Our target is a glutaredoxin from Pseudomonadota, a member of a family of small redox proteins. The site combines loops with neighbouring helices, and the binder is an antibody Fv.

Here is the target: MSADVAPRLTLYSRSYCHLCDEMIAGLRELQAANRFEFEIIDVDRDPAFEQLYGEKVPVLAYGGRELCHYFLDRAALTALLAEIR

And here is the starting antibody: VH: QVQLVESGGGVVRPGRSLRLSCAASGFTFSDYLMNWVRQAPGKGLEWVAYISTGSVVSYYRDSVKGRFTISRDDSKNTLYLQMNSLRTEDTAVYYCARGQPGDYDDIPREYKIDVWGLGTTVTVSS VL: DIVMTQSPLSLSVTPGEPASISCRSSQSLLRSNGNNRLDWYLQKPGHSPQLLIYLASNRFSGVPDRFSGSGSGTEYTLKISRVEAEDVGVYYCMQSYRLPLTFGQGTKLEIK

Every structure and outcome we discuss comes from a computational prediction, not a measurement, and real binding may differ. Antibody residues are marked HC or LC, for heavy or light chain, and numbered sequentially along each chain. Unmarked residues belong to the target.

At the outset, the target's loop residue Y16 is surrounded by HC L33, N35, Y50 and Y111. On the adjoining helix, H18 meets HC Y104, while D21 and I24 meet HC V56. The light chain covers a charged patch made of R14, D44, R45, E50 and E55. We compare each step with the parent sequence, meaning the best design so far.

We begin with LC S32T/Y97D, which is expected to reduce affinity. The serine in CDR-L1 hydrogen-bonds to E50, whereas threonine rests against E55 instead. In CDR-L3, the tyrosine lying against D44 becomes an aspartate that hardly reaches it. Lost hydrogen bonds and an acid facing an acid could both contribute.

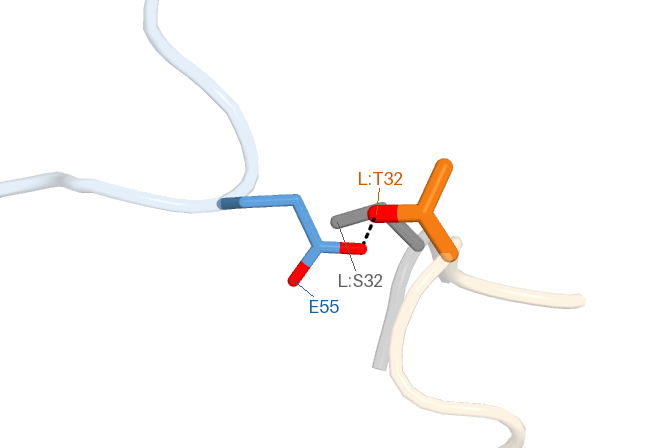
LC S32T beside E55, with the old side chain in gray, the new one in orange and the target in blue. Only one of the repeated predictions is pictured each time, with dashes for its possible hydrogen bonds; only those that persist from model to model count as bonds in the text.

With HC Y104T/LC L99E, predicted binding is sharply reduced. In the parent sequence, the tyrosine contacts H18, and the leucine sits against S15 with its backbone bonded to R45. The variant cannot be placed reliably, so we can only infer that losing a ring, or putting charge in a hydrophobic position, is costly.

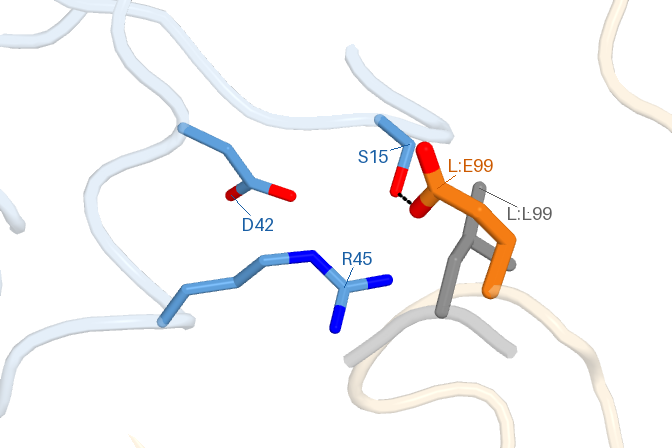
LC L99E with the target's S15, D42 and R45.

Next, HC Y104I/LC Y97H is predicted to destabilize the complex greatly. It replaces the tyrosines facing H18 and D44, and no dependable arrangement emerges. Both positions have now appeared in separate losses, though never alone.

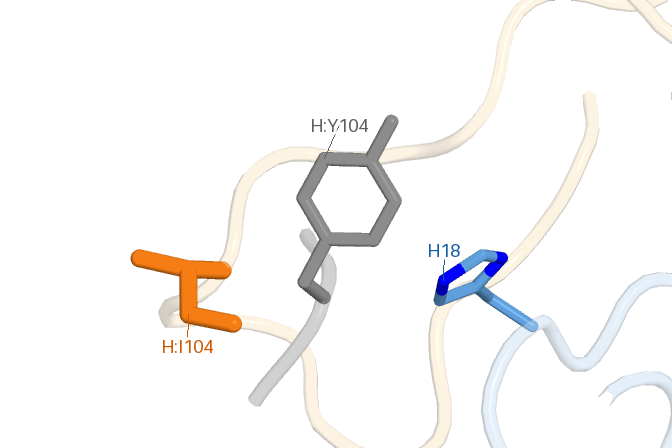
HC Y104I near H18, overlaid on the parent's pose.

HC D105Y/I107L is expected to enhance affinity. Neither original CDR-H3 residue holds a consistent contact, but now the tyrosine lies against L19 and F71, and the leucine also reaches L19. LC L99 adds a contact with Y16. Covering more hydrophobic surface is a plausible explanation, and both mutations enter the parent sequence.

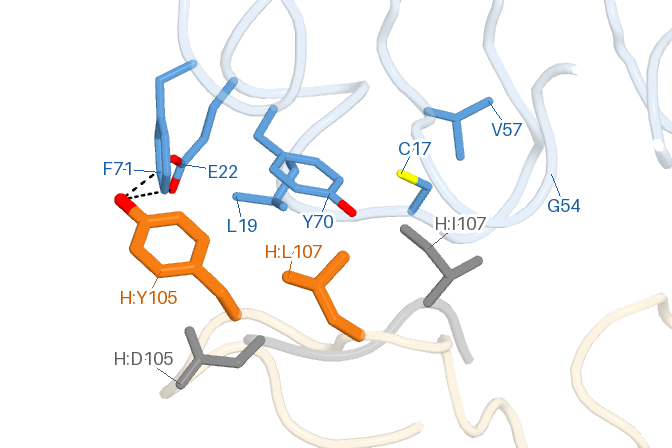
HC D105Y/I107L among target residues including L19, Y70 and F71.

HC L33I/S52F is expected to reduce affinity substantially. The leucine normally flanks Y16, and the serine just grazes D21. The variant's placement is uncertain, but altered branching beside Y16, or a bulky ring in a serine's space, may spoil the fit.

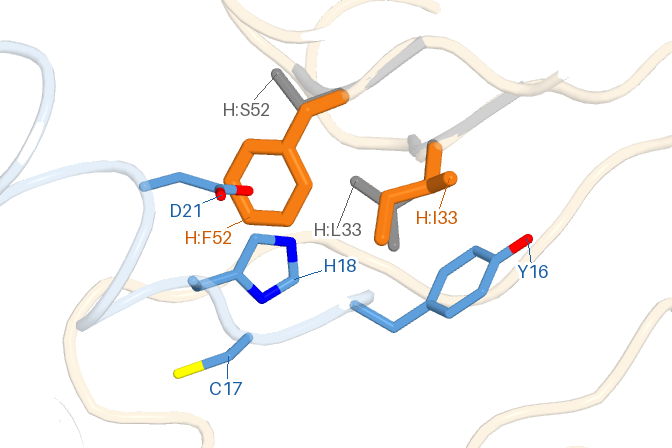
HC L33I/S52F overlaid on the parent's pose, with Y16, C17, H18 and D21.

After HC N35L/D106S, predicted binding is essentially unchanged. Leucine gives up the asparagine's hydrogen bond to Y16, while HC position 106 has no lasting contact either way. Elsewhere, gains and losses may cancel: HC P101 picks up H18, for example, as HC V56 lets go of D21. We keep the parent sequence.

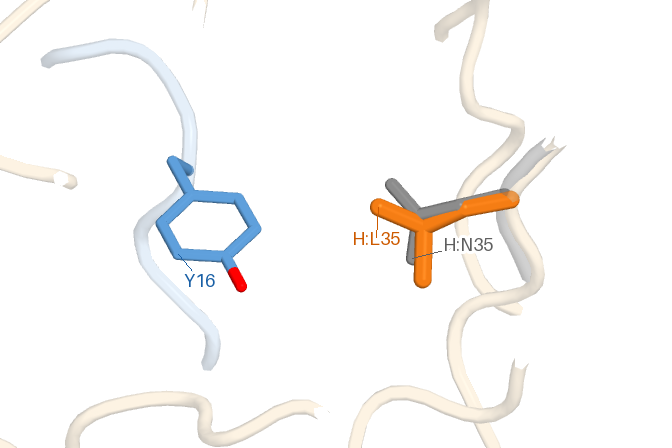
HC N35L next to the target's Y16.

The step to HC Y50E/L107I is predicted to destabilize the complex severely. The CDR-H2 tyrosine both presses against Y16 and hydrogen-bonds to its backbone, and the leucine contacts L19. Glutamate seems a poor substitute for that ring, but without a trustworthy structure we cannot separate the effects.

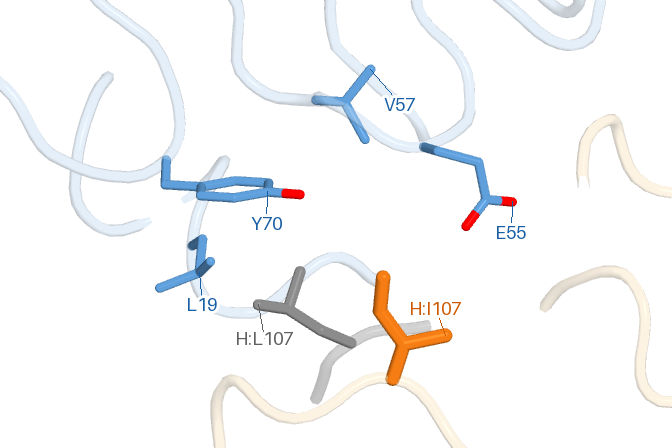
HC L107I with the target's L19, E55, V57 and Y70.

With HC V56I/P101S, predicted binding is improved. Isoleucine keeps the valine's contacts with D21, I24 and A25, along with the backbone hydrogen bond to R28. Neither proline nor serine engages the target consistently, while LC N33 gains contact with E55. Fuller packing on the helix or a more flexible CDR-H3 might help, though the contacts do not settle it. Both mutations are carried forward.

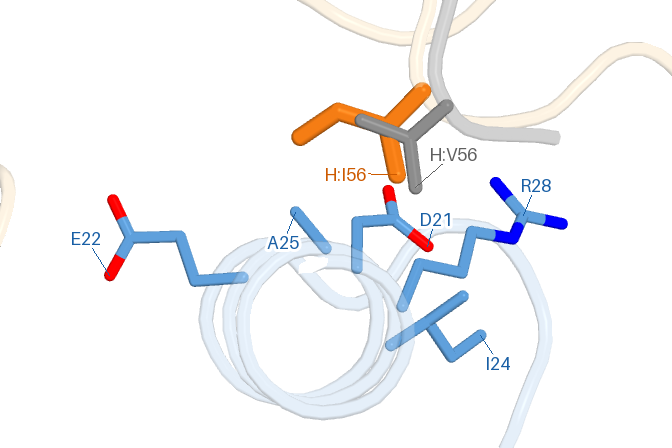
HC V56I beside D21, E22, I24, A25 and R28.

HC Y105G/LC L99V is predicted to stabilize the complex. By now the tyrosine only brushes F71, so glycine has little contact to lose. Valine preserves the leucine's contacts with S15 and Y16 and its backbone bond to R45, and HC Y59 comes to rest on S15. Perhaps smaller side chains let the loops settle more comfortably. This becomes the parent sequence.

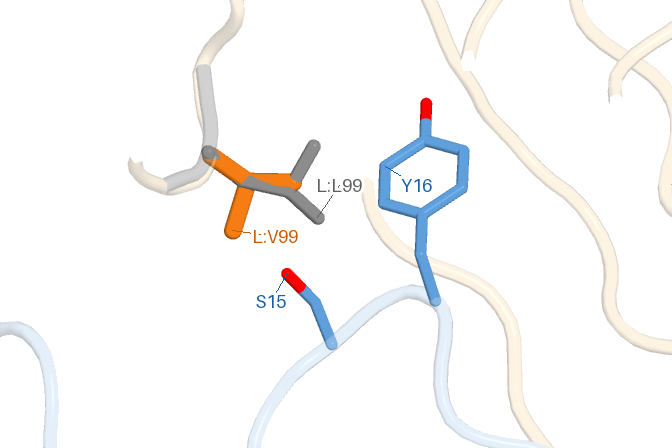
LC L99V with the target's S15 and Y16.

For HC S101D/Y104F, predicted binding is reduced. Aspartate, like serine, finds no stable partner. The tyrosine in this parent lies against L19, whereas phenylalanine merely skims H18, although HC L107 gains Y70. The hydroxyl may help position the ring, or the added charge may be unwelcome.

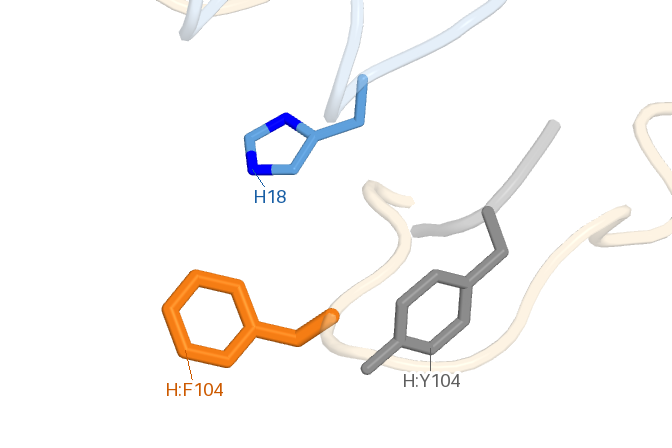
HC Y104F near the target's H18.

HC S101P/K112P is expected to reduce affinity. The restored proline contacts H18, the other proline keeps the lysine's contact with Y16, and HC G102 gains backbone hydrogen bonds to Y16 and H18. These contacts do not explain the loss, though the prolines might strain CDR-H3.

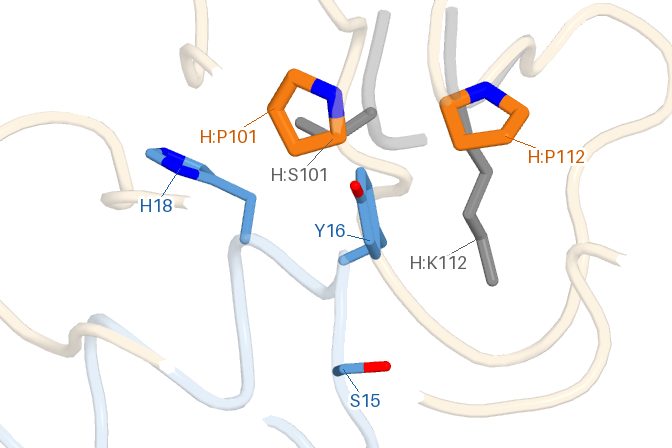
HC S101P/K112P with S15, Y16 and H18.

Now take HC S101Y/LC R31N, which is predicted to destabilize the complex. Where serine has no regular partner, tyrosine reaches Y16, C17 and H18 and hydrogen-bonds to D21. However, the arginine's salt bridge to D44 disappears, and asparagine scarcely reaches E50. That loss may outweigh both the new contacts and any relief of repulsion from R14.

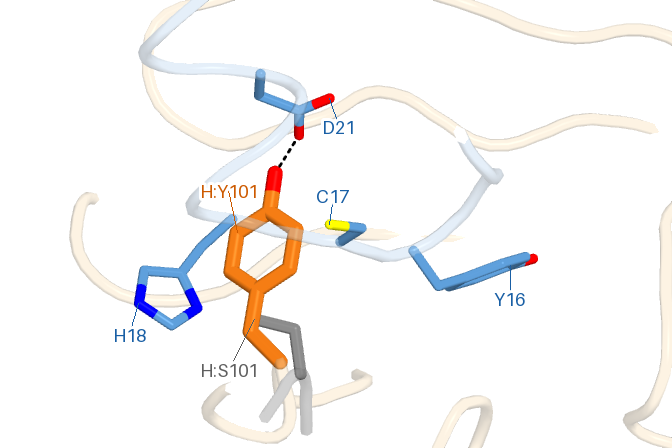
HC S101Y among Y16, C17, H18 and D21.

With HC G102I/LC R98K, predicted binding is reduced. Lysine still touches D44, but lacks the arginine's hydrogen bond to that residue's backbone and its contact with R45. Isoleucine loses the glycine's faint contact with H18. The antibody also shifts, with HC Y104 leaving L19 and HC L107 meeting Y70, so the cost may extend beyond the mutated positions.

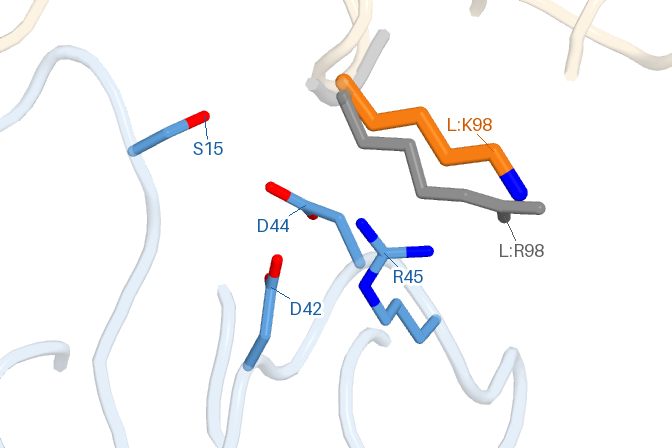
LC R98K with S15, D42, D44 and R45.

HC Y50F/LC Y97F is expected to reduce affinity greatly. Both rings remain in contact, the first with Y16 and now S15, the second with D44. Only the hydroxyls are removed, and with them goes the hydrogen bond from HC Y50 to the Y16 backbone. That is the likeliest cause, although neither mutation is tested alone.

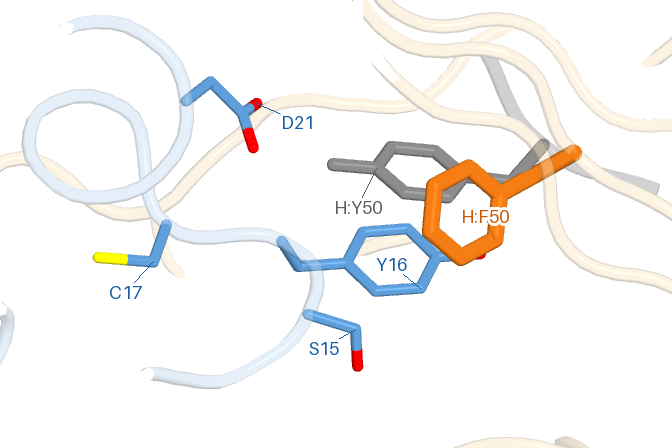
HC Y50F beside S15, Y16, C17 and D21.

HC N35L/S52R is predicted to destabilize the complex markedly. The asparagine bonds to Y16 and the serine sits at the edge of D21, but the variant has no convincing placement. Since HC N35L is tolerated in an earlier pairing, suspicion falls on arginine, which may be too large despite the nearby acid.

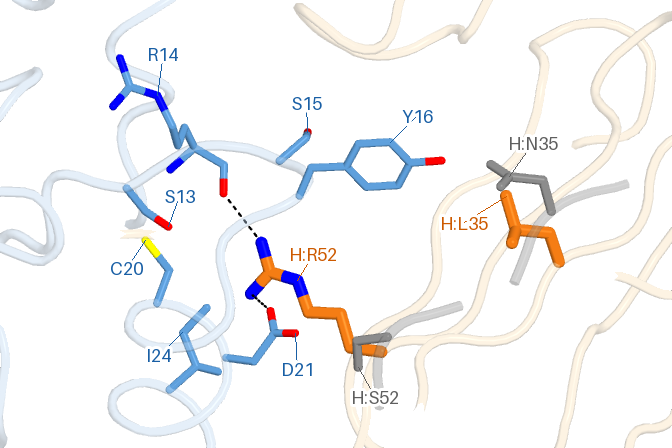
HC N35L/S52R overlaid on the parent's pose, with target residues including S15, Y16 and D21.

Our best design therefore carries HC V56I/P101S/D105G/I107L and LC L99V. Its predicted binding is greatly improved over the start, and its interface is modelled with confidence.

Here is its sequence: VH: QVQLVESGGGVVRPGRSLRLSCAASGFTFSDYLMNWVRQAPGKGLEWVAYISTGSIVSYYRDSVKGRFTISRDDSKNTLYLQMNSLRTEDTAVYYCARGQSGDYGDLPREYKIDVWGLGTTVTVSS VL: DIVMTQSPLSLSVTPGEPASISCRSSQSLLRSNGNNRLDWYLQKPGHSPQLLIYLASNRFSGVPDRFSGSGSGTEYTLKISRVEAEDVGVYYCMQSYRVPLTFGQGTKLEIK

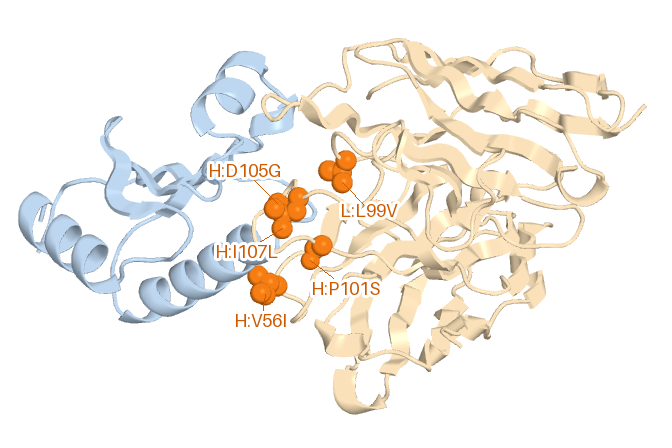
The whole final complex, with the target pale blue, the antibody pale orange and side chains that differ from the start as orange spheres.

So what does this target want? The predictions favor enclosing Y16, with a tyrosine at HC 50 bonding to its backbone and HC L33, N35, W47 and K112 around it. They favor hydrophobic contact along the helix, with isoleucine at HC 56 and tyrosine at HC 104, and a compact nonpolar residue at LC 99 beside S15. At the charged patch, they favor arginines at LC 31 and 98 and tyrosine at LC 97 facing D44, with serine at LC 32 bonding to E50.

Because the mutations come in pairs, these individual preferences remain inferences. Still, the predictions argue against bulk at HC 52, against acids in place of contacting aromatic or aliphatic residues, and against giving up an established salt bridge or a hydrogen bond to the target's backbone, even when new contacts appear elsewhere.